# Designing a minibinder against peroxisomal trans-2-enoyl-CoA reductase

The target is peroxisomal trans-2-enoyl-CoA reductase from Acidimicrobiales, and the sequence shown may be one domain of it.

Target sequence: MVSDDTSDVGITLRLRWRSVGMRGTMVDTEQIGDGVVIRPRFDPVARPFESLTDDQWHEAWERPVLDTVAALQQAHREGVRRIVVVVPVTSMSGGSQYVHVAAPAEAIRVLVKSAARQWGAAGVTVNAVAIAPARVLDDPGAAGPVSIAPAPLDSADPAAVIGFLCSEAAGDITGQTVTVDGGAWM

Starting binder: GKKKKRKKKRKKLRKLIKEYQDALDKLGEFLDEPDDGDDDDDEERNKKVLKLIKDPLKAEANIAIVLSQ

Computed backbone of the complex, before any changes:
């Protein structure tokens, strides 16, 4: 039902991120114009911090980070000049049931900065787009609200921002994280 | 006095920022290393990158701690 992106001339990101695929950590890569979008998978299950086992923590932390490293290196080997990594907005720590997502998402933002610093002289840009937790997590309410109630922004669509960051016009933007969640997190 | 404390704080912060930048650059150098696809080394490469990413995260946290003082 969510294969509409294959019918367009260009690539579209109309897929619902939550419940799209596998529970295991797999990275999805999509080509948009001459750019590549890397979408690491996170463990979408709400898990109280005190209930996380060591194995759950290592799997939830290491897998998305390692998958992103591999995807970044592959994009670089292919000569990709515009790289975008998609992460959930993770500073919504009030609920505490998604620490196992927040930690790897922050690590990935650091990877984006490192790749941007390393490859910038060659004209490569590497950026992150932070999207609404509802697109990724099974229980976005358990991700904890910030001090304001989140807007009903499960419809906030990052596709235009991702498309722009993948374009030649975005060549002066690198190492950045752009949050596209309708302002729910400020 | 107070000028002494501010000078010490600035020196500590400058050191931490350099550590952060150096850590980011070391991680970037790893990202630029050739991946020959040898599966025998995958576990060691994975351990190396996971260790390398902890350094900039730690430096970032330490900077925040100093700024909060």
């Amino acid at each position: 039902m969510v294969s509409d992106d294959t019918s367009d001339v260009g690539i579209t990101l109309r897929l619902r991120w939550r419940s799209v695929g596998m529970r295991g950590t797999m990275v999805d890569t999509e080509q948009i114009g001459d750019g590549v979008v890397i979408r690491p998978r996170f463990d979408p299950v709400a898990r109280p911090f005190e209930s996380l086992t060591d194995d759950q923590w290592h799997e939830a932390w290491e897998r998305p980070v390692l998958d992103t490293v591999a995807a970044l290196q592959q994009a670089h080997r292919e000569g990709v000049r515009r790289i975008v990594v998609v992460v959930p907005v993770t500073s919504m720590s009030g609920g505490s049931q998604y620490v196992h997502v927040a930690a790897p998402a922050e690590a990935i933002r650091v990877l984006v900065k490192s790749a941007a610093r390393q490859w910038g002289a060659a004209g490569v840009t590497v950026n992150a787009v932070a999207i609404a937790p509802a697109r990724v997590l099974d229980d976005p309410g358990a991700a904890g609200p910030v001090s304001i109630a989140p807007a009903p922004l499960d419809s906030a669509d990052p596709a235009a921002v991702i498309g722009f960051l993948c374009s030649e016009a975005a060549g002066d933007i690198t190492g950045q994280t752009v949050t596209v969640d309708g302002g729910a997190w400020m | 006095g107070k000028k002494k404390k501010r000078k010490k704080k600035r020196k500590k912060l400058r050191k931490l920022i350099k550590e952060y930048q150096d850590a980011l650059d070391k991680l970037g150098e790893f990202l630029d290393e050739p991946d020959d696809g040898d599966d025998d080394d995958d576990e060691e490469r994975n351990k190396k990158v996971l260790k390398l990413i902890k350094d900039p995260l730690k430096a970032e946290a330490n900077i925040a701690i100093v700024l909060s003082q």

Every structure and every outcome below is a model's prediction; nothing here has been measured in a lab.

## 1. L24Y

Problem: L24 sits in the binder's first helix. L24Y replaces a greasy, mid-sized side chain with a larger aromatic one that carries a hydroxyl. Does the variant bind the target more tightly or more loosely than the parent, here the starting design?

Solution: More loosely, by prediction. L24 packs against the target's K113 and R117, and its backbone hydrogen-bonds to S114. Y24 keeps all of that and adds packing on V110 and S114. Elsewhere, though, the binder's L31 loses W119 and its L57 loses E106. The bulkier ring may gain local contact at the expense of its neighbors. The parent stays as it was.

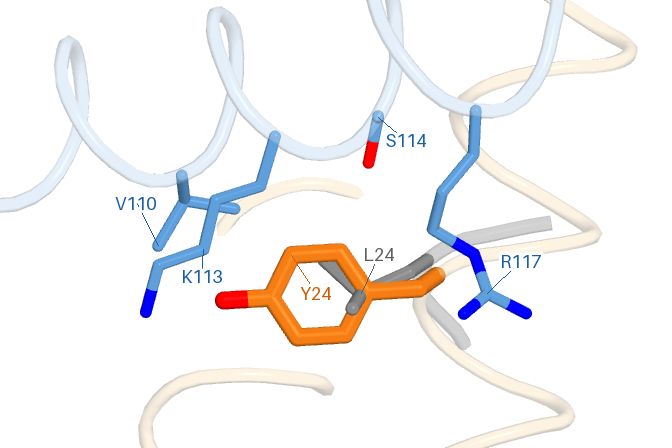
L24Y in close-up, with the old side chain gray, the new one orange, and target residues V110, K113, S114 and R117 blue. Each close-up shows one of several predicted models, with close polar atoms joined by dashes; the discussion ignores those that don't recur across predictions.

## 2. L24Y and D32S

Problem: This round pairs L24Y with D32S, further along the same helix, where a short polar serine replaces a charged aspartate. What is the best estimate: does the pair strengthen, weaken or preserve binding?

Solution: It weakens predicted binding, and by a wide margin. Y24 makes the same contacts as in round 1. D32 hydrogen-bonds to the target's Q118 and W119 and packs on Q118; S32 keeps only the bond to W119. The binder's L57 also loses E106 and A107, while its E60 gains a salt bridge with K113. Since L24Y alone costs less, D32S seems to add harm, perhaps because serine is smaller and uncharged. The pair is dropped.

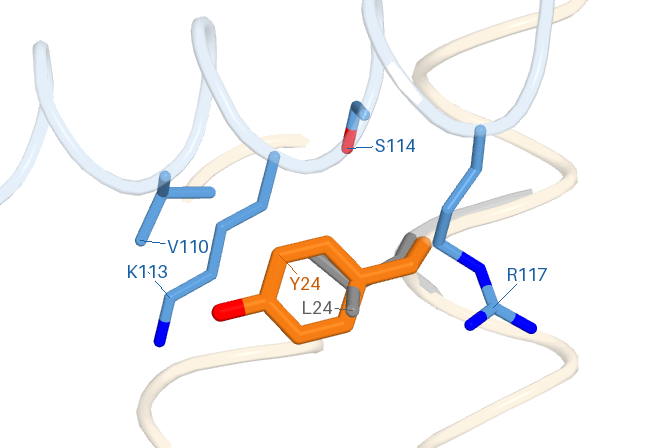
The L24Y half of the pair, with target residues V110, K113, S114 and R117.

## 3. D35S and P56A

Problem: D35S removes a negative charge from the loop between the binder's helices. P56A trims a proline to alanine in the second helix. Can the pair be regarded as beneficial for engaging the target?

Solution: Yes, the prediction is plainly better. The contacts do not make the reason obvious. D35 has only a marginal touch on the target's Q73 and R77, and S35 has none. P56 packs on V110, while the smaller A56 only grazes it. The one gain is nearby, where the binder's K54 now packs on W61. Because the substitutions arrive together, neither can claim the credit. Both are carried forward in the new parent.

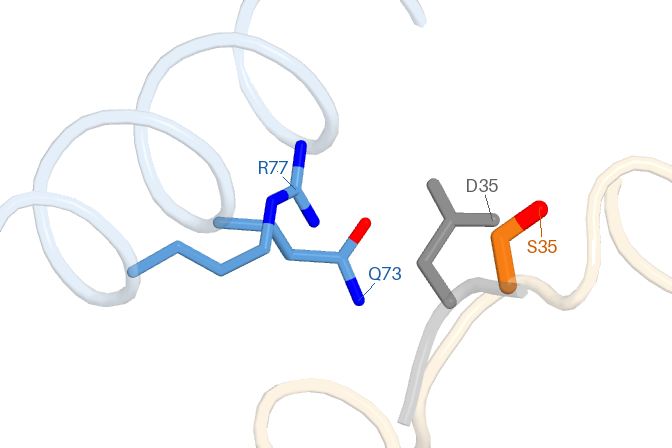
D35S in the binder's loop, with target residues Q73 and R77.

## 4. L24Y

Problem: The tyrosine at position 24 is tried on the new parent, which carries D35S and P56A. If we introduce L24Y in this background, should we expect the binder to improve?

Solution: No, a plain decline is predicted. Y24 packs on the target's V110, K113 and S114 and hydrogen-bonds to K113, but it gives up R117 and the backbone bond to S114. The binder's Q21 also loses R117, L31 loses W119 and L57 loses E106. As in round 1, the likely culprit is tyrosine's extra bulk, which the new hydrogen bond does not offset. The parent is kept.

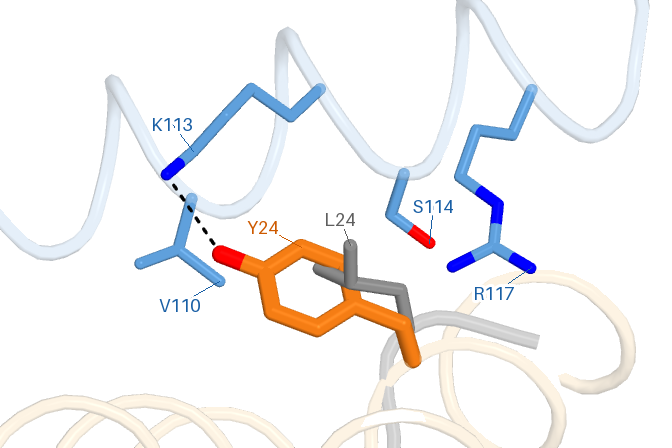
L24Y on the updated parent, with target residues V110, K113, S114 and R117.

## 5. L24Y and D32S

Problem: Now the round 2 pair goes onto the same parent: a larger aromatic at position 24 and a smaller, neutral side chain at position 32. Does this variant bind more tightly or more loosely than the parent?

Solution: Far more loosely, by prediction. Y24 holds K113, S114 and R117, adds V110, and hydrogen-bonds to K113. S32 again keeps W119 but loses Q118. The binder's E29 loses its backbone bond to Q118, and L57 loses E106, while F30 gains a backbone bond to Q73. The drop is again steeper than for L24Y alone, which suggests that the charged D32 is worth keeping. Neither substitution is carried forward.

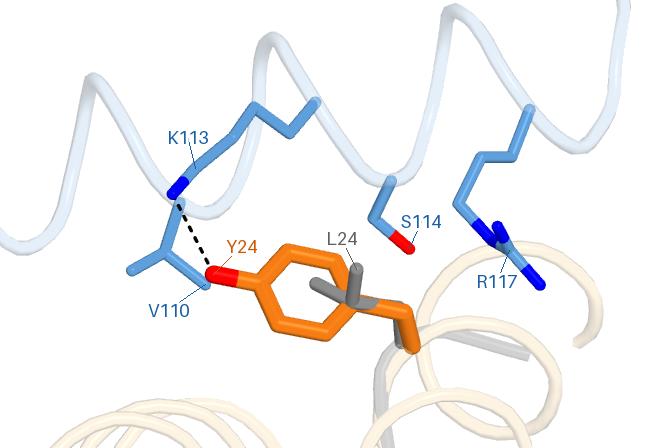
L24Y from the pair, with target residues V110, K113, S114 and R117.

## 6. Q21F and L24Y

Problem: Q21 lies about one helical turn before L24. Q21F swaps a polar side chain for a greasy aromatic one, alongside L24Y. Is the pair expected to strengthen, weaken or preserve binding?

Solution: It weakens binding, by this estimate, and plainly so. F21 packs on the target's R117 just as Q21 does. Y24 gains V110 and a hydrogen bond to K113 but loses its packing on R117. The binder's L31 loses W119, and L57 loses E106 and A107. Two aromatics so close together may simply be too bulky here, though the effect of Q21F alone remains unknown. The parent is unchanged.

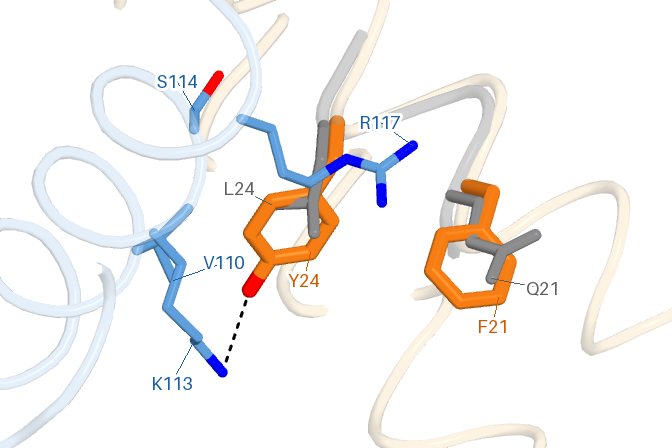
Q21F and L24Y together, with target residues V110, K113, S114 and R117.

## 7. D25N

Problem: D25, in the first helix, becomes asparagine, which is nearly the same size but has no charge. Can D25N be regarded as beneficial for engaging the target?

Solution: No, it looks inconsequential: predicted binding is about the same. D25 forms a salt bridge with the target's R117, and N25 replaces it with a hydrogen bond. The binder's Q21 loses R117 and its L24 loses K113, without a visible penalty. A polar side chain of this size may be enough to satisfy R117. With no gain predicted, D25 stays.

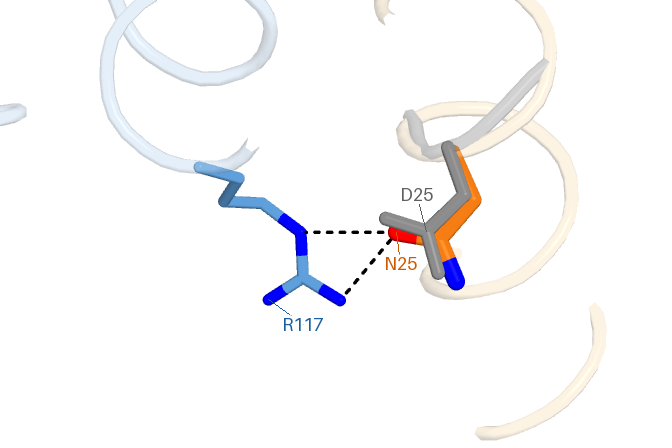
D25N beside target residue R117.

## 8. L24P

Problem: L24P places a proline within the first helix, where proline is generally a poor fit. If we introduce it, should we expect the binder to improve?

Solution: No, expect a steep decline. L24 packs on the target's K113 and R117. P24 loses both, although the model keeps its backbone bond to S114. The binder's Q21 also lets go of R117, and L50 gains V65. Proline is smaller than leucine and tends to disturb helices, which probably explains the large predicted loss. Leucine remains in the parent.

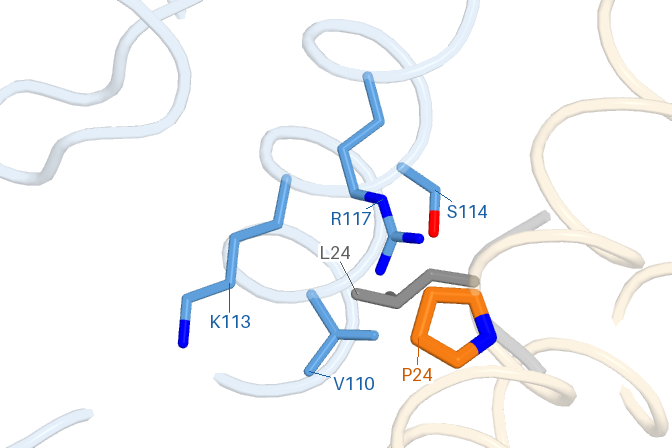
L24P, with target residues V110, K113, S114 and R117.

## 9. L24Q and D32T

Problem: L24Q exchanges a greasy side chain for a polar one, while D32T exchanges a charged side chain for a neutral one. Does the variant bind more tightly or more loosely than the parent?

Solution: More loosely, by prediction. Q24 still packs on the target's R117 but loses K113 and the backbone bond to S114. T32 keeps its hydrogen bond to W119 and loses Q118. The binder's Q21 loses R117 and E29 loses Q118, while F30 gains a backbone bond to Q73. The lost greasy surface and lost charge could both matter, and this round cannot separate them. Both substitutions are set aside.

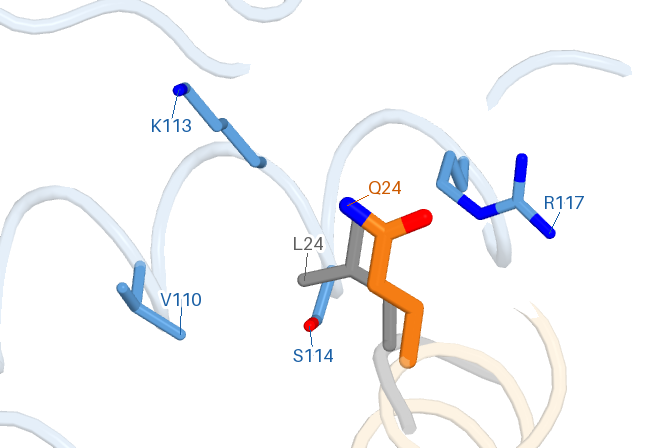
L24Q, with target residues V110, K113, S114 and R117.

## 10. Y20W and I53R

Problem: Y20W changes one aromatic for a larger one in the first helix. I53R puts a long, positively charged side chain in place of a greasy one in the second. Does the pair strengthen, weaken or preserve binding?

Solution: It weakens predicted binding severely. In the parent, Y20 hydrogen-bonds to the target's K113 and I53 packs on A107. The model cannot place the variant reliably, so its new contacts cannot be read. A charged arginine facing a greasy patch is a plausible cause, but Y20W may share the blame. The parent stands.

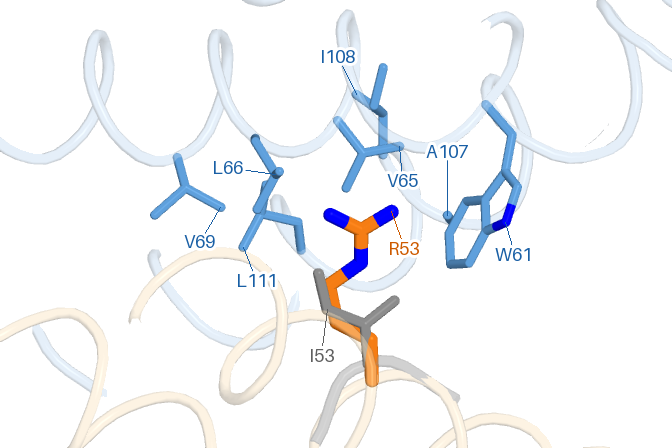
I53R laid onto the earlier design's pose, near target residues W61, V65, L66, V69, A107, I108 and L111.

## 11. E29D and A56G

Problem: Both substitutions shorten a side chain slightly: E29D in the first helix keeps its charge, and A56G in the second leaves only a hydrogen. Can they be regarded as beneficial?

Solution: No, they appear inconsequential, with predicted binding about the same. E29 has a backbone bond to the target's Q118, which D29 reduces to a glancing contact. Position 56 merely grazes V110 before and after. Such small changes at the margins may have little to disturb. Neither is adopted.

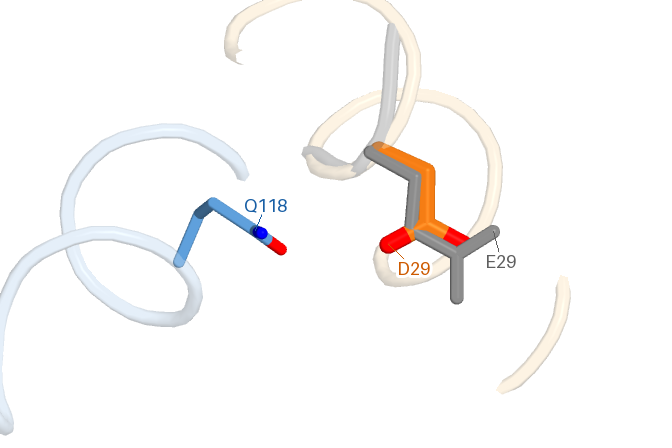
E29D beside target residue Q118.

## 12. L27M and L31D

Problem: L27M trades one greasy side chain for another in the first helix. L31D, one turn later, trades a greasy side chain for a negatively charged one. Should we expect the binder to improve?

Solution: No, expect a severe decline. L27 packs on the target's L111 and S114. L31 packs on L111, S114, A115 and W119, with a backbone bond to Q73. The variant has no trustworthy modelled position, so its replacement contacts are unknown. Charge placed in this largely greasy setting is the likelier problem, but the pair was not split. The parent keeps both leucines.

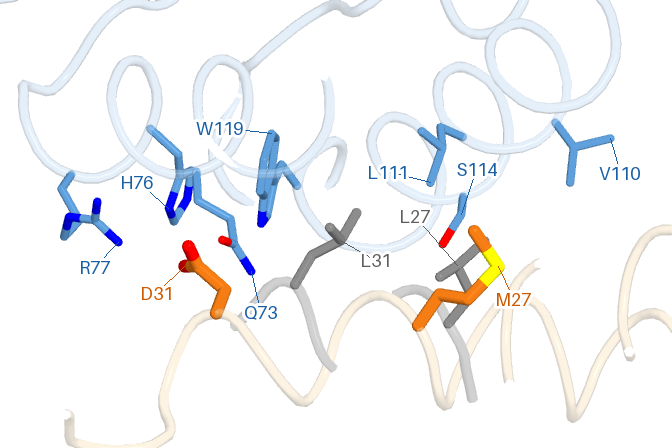
L27M and L31D, with target residues Q73, H76, R77, V110, L111, S114 and W119.

## 13. V49E

Problem: V49 is a small greasy residue in the second helix, and V49E makes it longer and negatively charged. Does the variant bind more tightly or more loosely?

Solution: Far more loosely, by prediction, even though its contacts look richer. V49 packs on the target's V69. E49 keeps that, adds L66, and forms a salt bridge with the target's R23. The contact list does not explain the drop. One inference is that burying a charge beside V69 and L66 costs more than the salt bridge returns. V49 stays.

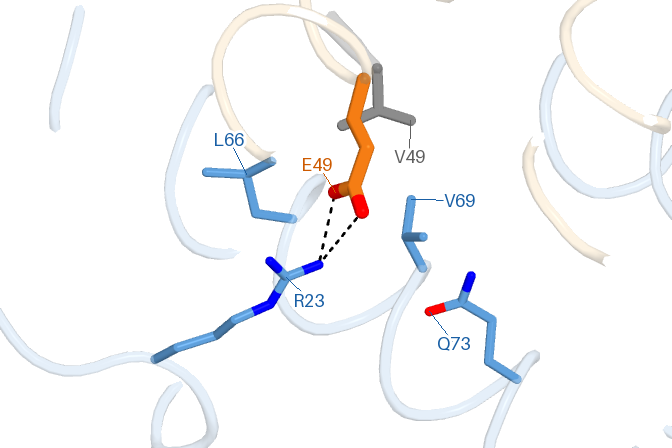
V49E, with target residues R23, L66, V69 and Q73.

## 14. L67K

Problem: L67 lies near the end of the second helix. L67K replaces a greasy side chain with a positively charged one. Does it strengthen, weaken or preserve binding?

Solution: It strengthens binding, by this estimate, and plainly. Neither L67 nor K67 has a lasting contact with the target, so the interface does not account for the gain. Lysine is better suited than leucine to a water-exposed surface, which may help the binder itself. L67K joins D35S and P56A in the parent.

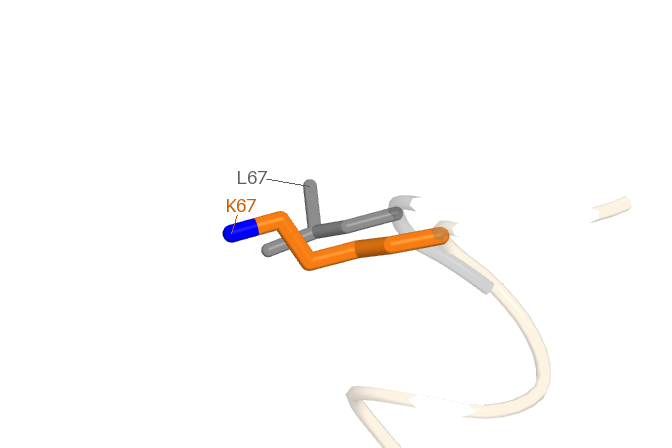
L67K, with no target residue close enough to be drawn.

## 15. Q21F and L24Y

Problem: The two aromatics of round 6 are now placed on the parent that carries L67K. Can they be regarded as beneficial in this background?

Solution: No, they are plainly detrimental, by prediction. F21 still packs on the target's R117. Y24 keeps K113, S114 and R117 and adds V110. Yet the binder's Y20 loses its hydrogen bond to K113, L31 loses W119 and L57 loses E106. Added bulk again seems to gain contact in one place and lose it in others. The parent is retained.

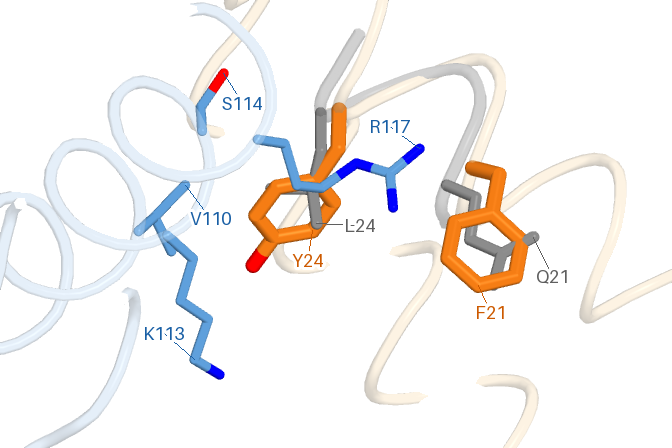
Q21F and L24Y on the L67K parent, with target residues V110, K113, S114 and R117.

## 16. D39S

Problem: D39 belongs to the acidic stretch at the start of the second helix. D39S removes one negative charge. Should we expect the binder to improve?

Solution: No, expect no meaningful change. Neither D39 nor S39 holds a steady contact with the target, so there is little at the interface to alter. Losing one charge among many acidic neighbors may matter little. D39 stays.

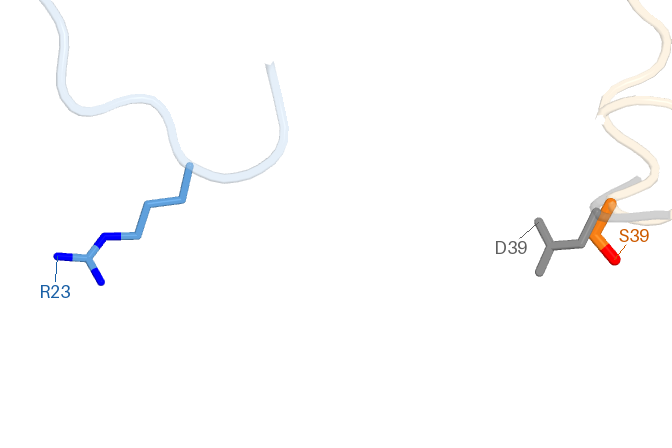
D39S, with target residue R23 nearby.

## The final design

The best design is the starting binder with D35S, P56A and L67K. It is predicted to bind far better than the start.

Final binder: GKKKKRKKKRKKLRKLIKEYQDALDKLGEFLDEPSDGDDDDDEERNKKVLKLIKDALKAEANIAIVKSQ

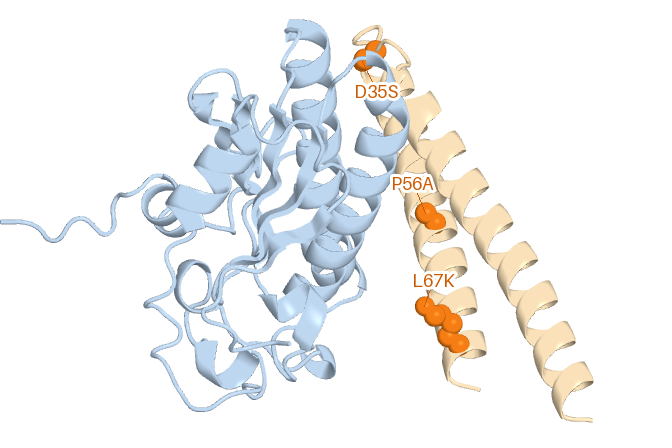
The whole final complex, with the target pale blue, the binder pale orange, and the side chains that differ from the start as orange spheres.

## What this target wants from a binder

The predictions favor two helices that present greasy side chains, with polar ones at chosen points. On the first helix, position 24 favors leucine against the target's K113, S114 and R117. Tyrosine is worse in every background tried and proline far worse; glutamine also does poorly, though only alongside D32T. L27 and L31 cover L111, S114 and, for L31, W119. They are best left greasy, a lesson that rests on one paired round.

Around them, position 25 needs a polar partner for R117, and aspartate and asparagine serve about equally. Position 32 favors aspartate, which reaches Q118 and W119. Its smaller, neutral replacements always came with a change at position 24, but the serine comparisons point the same way.

On the second helix, V49, L50, I53 and L57 pack along V69, L66, A107 and V110. Glutamate at 49 is strongly disfavored, and arginine at 53 is suspect, though it was tested only with Y20W. L50 and L57 were never varied, so keeping them greasy is an inference from their contacts.

Avoid putting charge into the greasy patches, and do not judge a substitution by its new contacts alone: Y24 and E49 both gain some and still lose. Away from the interface there is more freedom, and L67K shows that a predicted gain can come from a residue that never touches the target.